User: What is the target, and what are the starting sequences?

Advisor: The target is a GGDEF domain-containing protein from Desulfurobacterium, possibly a single domain of it. The binder is a 70-residue minibinder. All structures and binding outcomes here are computed, not measured.

User: These are the sequences.

Target: MIEAEALKQYIGEARKLFKDGIEKLEEFEEAVLILAKTLESYQDLIDISTIVPKEKFIKYRLSRLIKRMSFERNKTVLGIRIKFHLGNYQELRDIIINYIDSHIRPTDTLFLFDDFSLGIIYILDKNVESKVKVLTRIEEILSNFEIQLDYKVKSSIRWDLTTTELDLSDSVEQFLTRLKQGEE

Starting binder: MPRRRLSPEERERIERSLRILQEFLALLEEEEAEDEENGGDGNEERRPLRRRLMNKIIRLIDFTYYIFFN

Predicted structure:
Amino acid sequence: MIEAEALKQYIGEARKLFKDGIEKLEEFEEAVLILAKTLESYQDLIDISTIVPKEKFIKYRLSRLIKRMSFERNKTVLGIRIKFHLGNYQELRDIIINYIDSHIRPTDTLFLFDDFSLGIIYILDKNVESKVKVLTRIEEILSNFEIQLDYKVKSSIRWDLTTTELDLSDSVEQFLTRLKQGEE
Amino acid sequence: MPRRRLSPEERERIERSLRILQEFLALLEEEEAEDEENGGDGNEERRPLRRRLMNKIIRLIDFTYYIFFN
């Protein structure tokens, strides 16, 4: 299946990381392929080629996160939407997603909004960093990707970032709708 | 083939696969913590690859639990 072929790159990356000391890489490869095949029938929840959640799954995760955040006074949930403005985004989509995945924390949740938009759910500790600092880092990641892309293909990517902060009175739908419709 | 009704064989295969992924994730998390403690002085291409792999493993585990064990 074509989705299984996309996962071979990811398994190859694991081999690159562990080639000098890891003895069970064949078991790892088999486990990844078994799970990926099992998940093929749930493509409304996950993009198999990038293993990134779709909005439908994020609604489930976010409802649980909202409940936990009611007990965390110094933390909030920051939603970030990245809207791309180019006709060849779908040709570059997997590359962009994998680049972002290489530069965000494991606690950050990257997901797909729609054909031209990505989202990030970021748990912000107000005692550690500001919203402005987080947005600046996301801009830096995207700018660095654009520089690398322009070198290779002589084109540029344009994007808009929008953001919203979770209000404890929000429903999941209200939060996501506000993020989708947050025009500058 | 309906995936919501797992045969005992399918369930065992999925559970074994999850354990293997969790073991690999633990190794990656240990390496990530060591790099952060040492100021991130390592192979400049190794850390982004590790982070990308960690993120994908976490999501595979999350999706599998959500779909079959929630």

Where is the site?

Advisor: The binder's first helix lies along the target's F28, A31 and L35. Its second runs from the target's polar N98, D101 and S102 to a hydrophobic patch around I46 and F57. Each step is compared with the parent, the best design so far.

User: Does I20V enhance binding?

Advisor: No, predicted binding is about the same, so the parent stays. Valine is a carbon shorter than isoleucine but still reaches the target's E27 and A31 from the first helix.

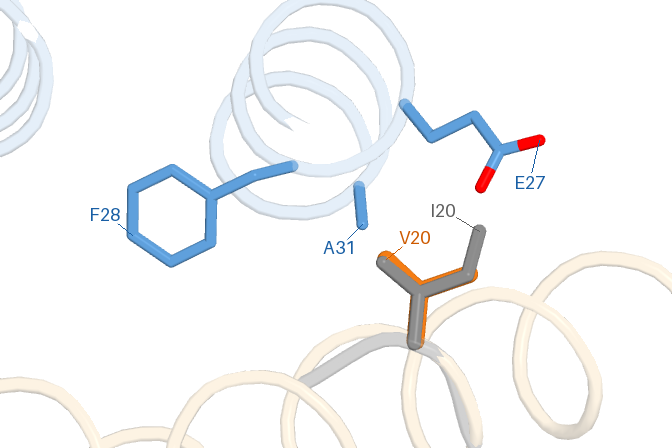
I20V beside the target's E27, F28 and A31, with the old side chain gray, the new one orange and target residues blue. Throughout, dashed lines are the polar contacts of just the one model drawn; the text follows the consensus of the predictions, so the two can differ.

User: Is the binder improved by S17K/L53I?

Advisor: It appears not; predicted binding worsens greatly. In the parent, S17 sits against the target's A31 and L35, and L53, on the second helix, meets its F28. The variant cannot be placed reliably. Lysine may be too long for the serine's spot, but this pair cannot assign blame.

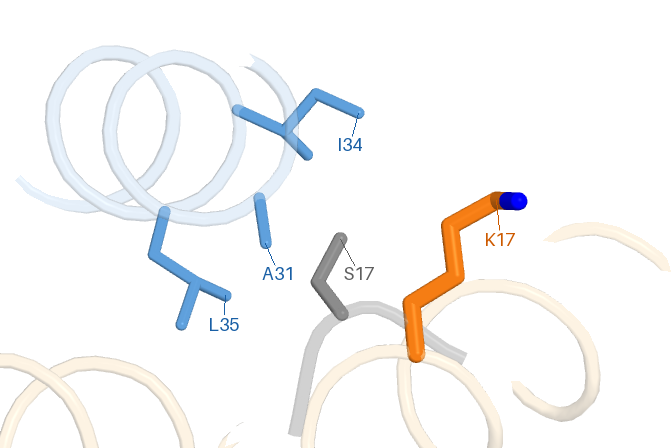
S17K laid onto the parent's pose, near the target's A31, I34 and L35.

User: Where does D62E land relative to the parent?

Advisor: Above it in predicted binding, so it becomes the parent. Both acids form a salt bridge from the second helix to the target's R61. Glutamate's extra length may ease that pairing, and it generally suits helices better. Elsewhere, the binder's M1 and L27 gain contact with the target's L45 and F18, respectively.

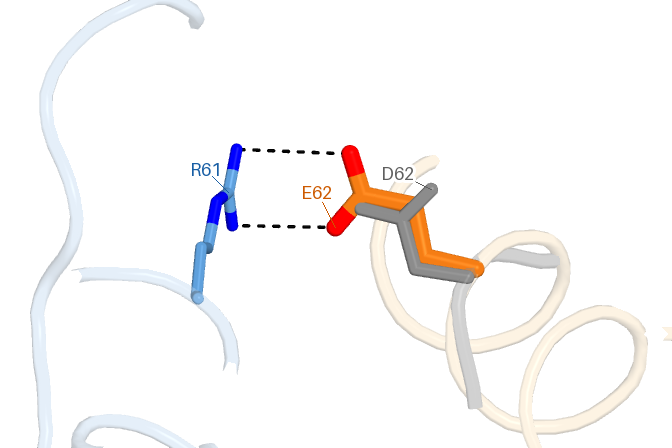
D62E beside the target's R61.

User: How does binding shift, if at all, with P2W/F63W?

Advisor: The prediction shifts far downward. P2, in the binder's opening loop, only grazes the target's Y42, whereas F63 nestles among its L39, I46, I51, P53 and F57. The variant has no dependable placement. Tryptophan could overfill that patch, though neither substitution is tested alone.

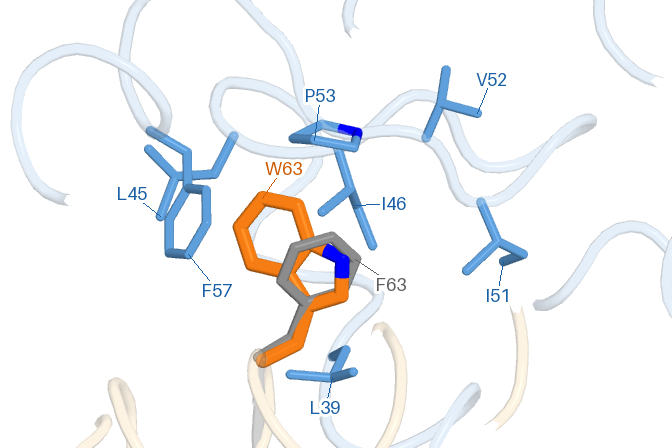
F63W among the target's L39, I46, I51, P53 and F57.

User: Assess whether N55Y/T64Y damages binding.

Advisor: It does; predicted binding suffers badly. On the second helix, N55 hydrogen-bonds to the backbone of the target's D101, and T64 brushes its L35 and L39. How the variant would sit is uncertain. Either large ring might crowd the interface, and the asparagine's bond may be missed.

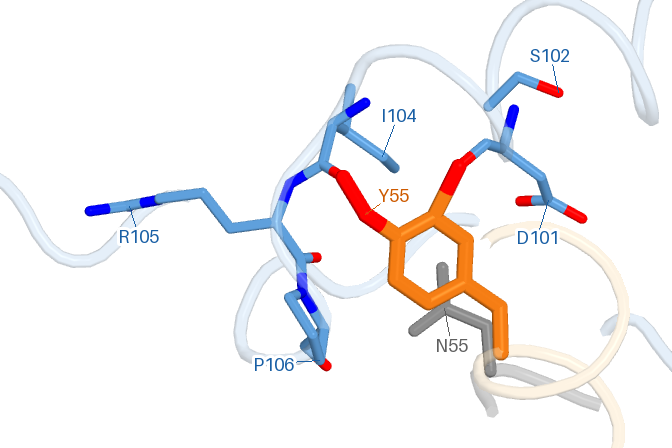
N55Y near the target's D101, S102 and P106.

User: Tighter or looser binding after P48H?

Advisor: Looser, in the prediction. Proline, early in the second helix, only skims the target's S102 and H103. Histidine rests against H103 and hydrogen-bonds to it, but the binder's L53 loses the target's F28 and its L60 loses V32. The new bond may come at the cost of hydrophobic fit farther along.

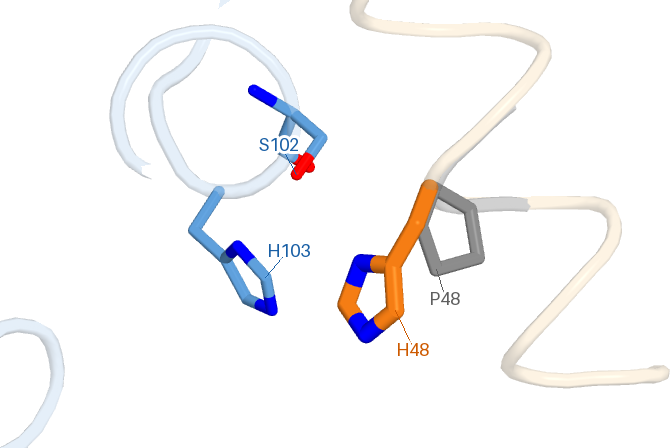
P48H beside the target's S102 and H103.

User: Does R50M/K56R enhance binding?

Advisor: No, it sharply reduces predicted binding. Methionine makes fuller contact with the target's L17 than R50 does. Arginine at 56 keeps the lysine's hydrogen bonds to the target's N98 and T50 backbone, but loses the salt bridge to D101. Some contacts in the first helix and opening loop also go. Lysine's compact charged tip may fit here better, although the substitutions are not separated.

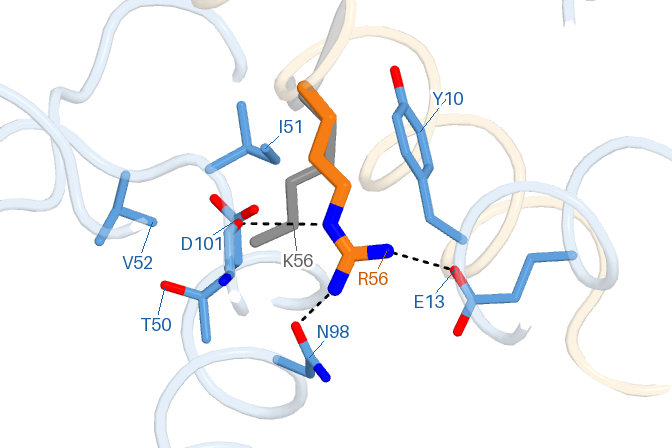
K56R among the target's Y10, T50, I51, N98 and D101.

User: Is the binder improved by R13L/R59E?

Advisor: It appears not; predicted binding is far worse. R13, on the first helix, leans on the target's I34. R59, on the second, hydrogen-bonds to the target's I51 backbone and pairs with its D101. No trustworthy placement emerges for the variant. Glutamate could repel D101, but R13L may contribute too.

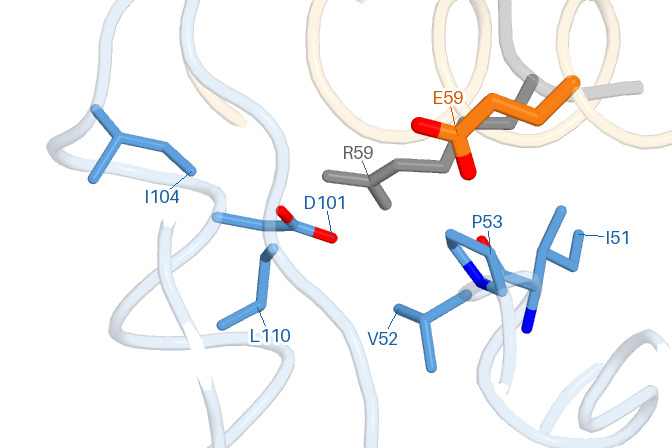
R59E laid onto the parent's pose, near the target's I51, V52 and D101.

User: Where does R52M/F63V land relative to the parent?

Advisor: Above it in predicted binding, and both substitutions carry forward. Methionine gives up the arginine's hydrogen bonds and its salt bridge to the target's E13, yet still lies against N98, D101 and S102. Valine keeps the target's I46 and F57 from the phenylalanine's wider set of neighbors. The lost contacts do not explain the gain. A neutral chain may be easier to bury at 52, or a smaller one may seat the helix better at 63.

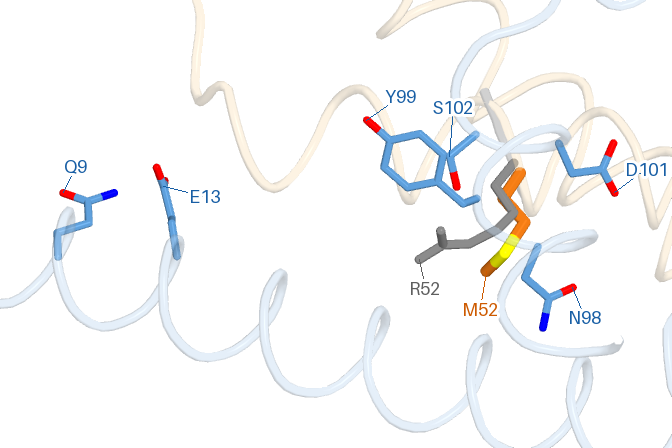
R52M near the target's E13, N98, D101 and S102.

User: How does binding shift with S17K alone?

Advisor: Steeply downward, as modelled. Lysine keeps the serine's contacts with the target's A31 and L35, adds E30 and I34, and forms a salt bridge with E30. Those additions do not account for the drop; this close approach between helices probably suits a small residue. S17K could therefore explain the earlier loss with L53I.

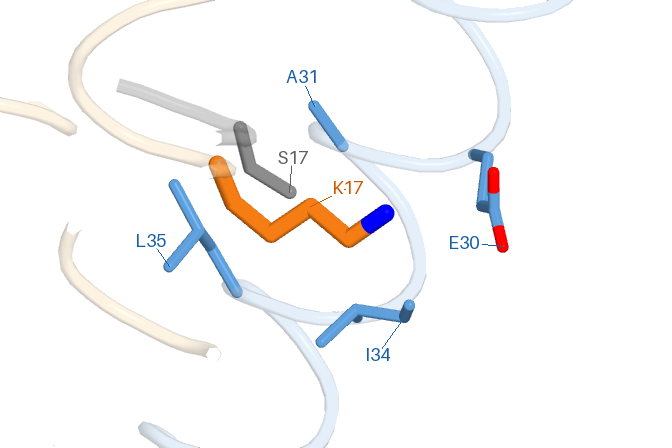
S17K against the target's E30, A31, I34 and L35.

User: Assess whether V63A damages binding.

Advisor: It does; predicted binding suffers. Valine sits against the target's I46 and F57, while alanine hardly reaches them. The binder's R13 regains the target's I34, but the hydrophobic patch is probably left underfilled.

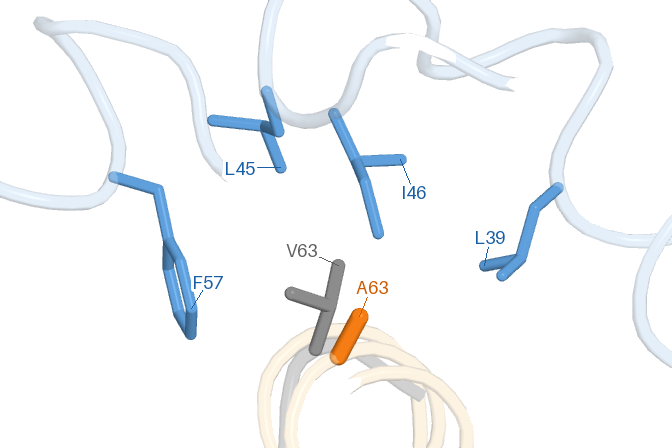
V63A facing the target's L39, L45, I46 and F57.

User: Tighter or looser binding after N70Q?

Advisor: Neither, really, in the prediction, so the parent stays. Both amides only graze the target's Y60 from the binder's tail, so extra length seems to offer little.

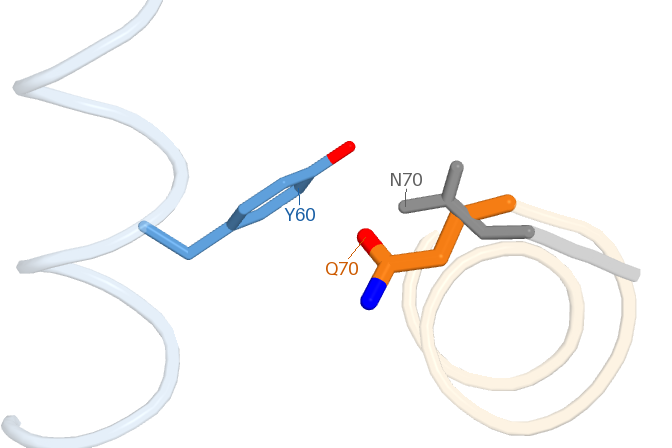
N70Q near the target's Y60.

User: Does I14V/N70Q enhance binding?

Advisor: No, predicted binding is essentially unaltered, and neither is kept. Valine, on the first helix, meets the target's L35 and T38 more firmly than isoleucine does, while glutamine again just brushes its Y60.

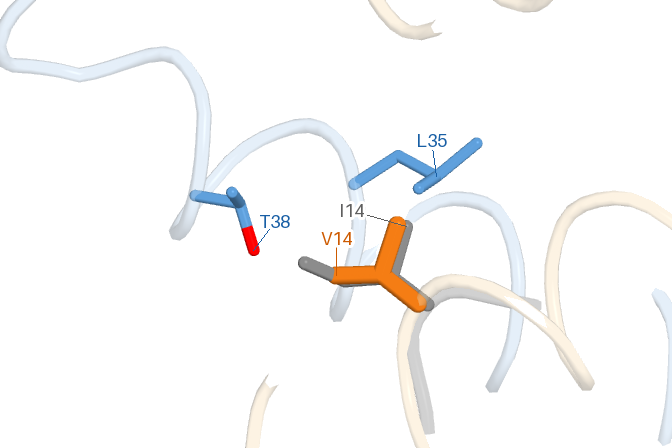
I14V beside the target's L35 and T38.

User: Is the binder improved by L53V/R59N?

Advisor: It appears so; predicted binding improves, and this becomes the parent. L53 has no consistent target contact by this point, whereas valine sits against the target's Y10, A14 and L17, with a backbone hydrogen bond to Y10. Asparagine loses the arginine's salt bridge to the target's D101 but keeps the bond to its I51 backbone and the contact with P53. The shorter side chains may let the second helix settle closer, but neither can be credited alone.

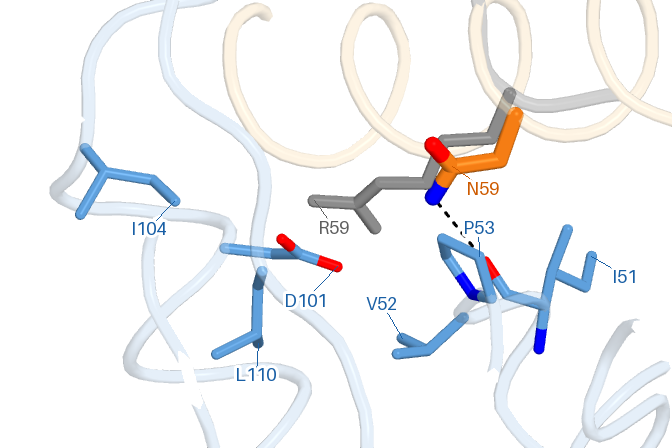
R59N near the target's I51, V52, P53 and D101.

User: Where does I14V alone land relative to this parent?

Advisor: On par in predicted binding, so it is not kept. Isoleucine skims the target's L35 and T38, and valine rests on T38. Either branched side chain seems to serve.

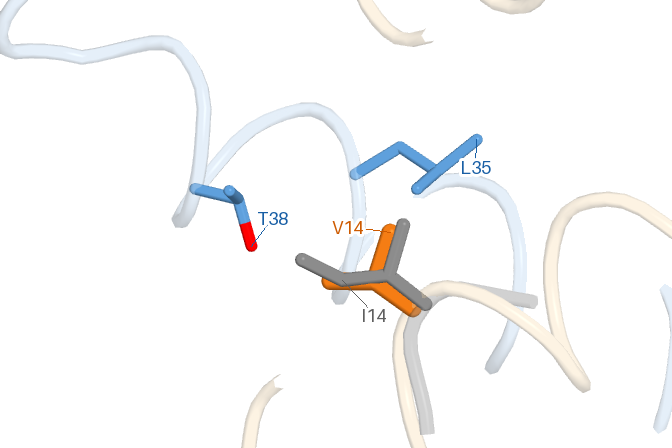
I14V near the target's L35 and T38.

User: Which design is best overall?

Advisor: The one carrying R52M/L53V/R59N/D62E/F63V. Its predicted binding is far better than the start's, and its interface is modelled with confidence.

Final binder: MPRRRLSPEERERIERSLRILQEFLALLEEEEAEDEENGGDGNEERRPLRRMVMNKIINLIEVTYYIFFN

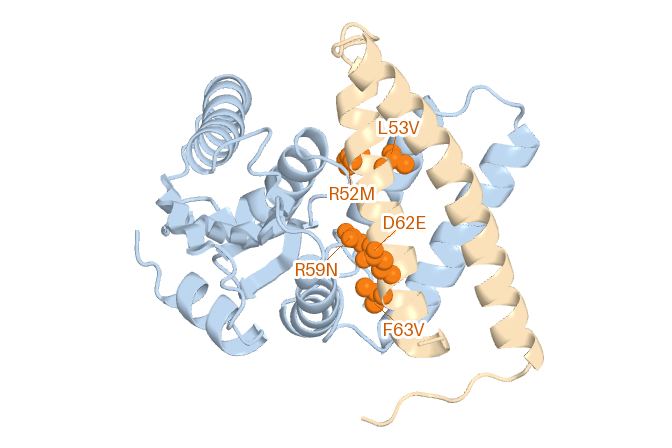
The final complex, with the target pale blue, the binder pale orange and side chains that differ from the start as orange spheres.

User: What does this target want from a binder?

Advisor: The predictions favor a close, largely hydrophobic fit with a few well-placed polar groups. On the first helix, that means a small residue at 17, against the target's A31 and L35. The binder's L21 and F24 cover the target's F28, though neither is varied. Positions 14 and 20 accept isoleucine or valine.

On the second helix, the predictions favor glutamate at 62 for the target's R61, and a hydrophobic residue larger than alanine at 63 for its I46 and F57. Valine at 63 arrives together with methionine at 52, and valine at 53 with asparagine at 59, so each pair is supported only jointly. The best design retains N55 and K56, which bond to the target's D101, while its Y66, I67 and F68 cover the patch around the target's Y42 and L45.

The predictions argue against lysine at 17, histidine at 48 and alanine at 63. On paired evidence only, they also discourage large rings at 55 or 64, tryptophan at 63, arginine at 56 and an acid at 59. An added hydrogen bond or salt bridge does not by itself improve predicted binding here.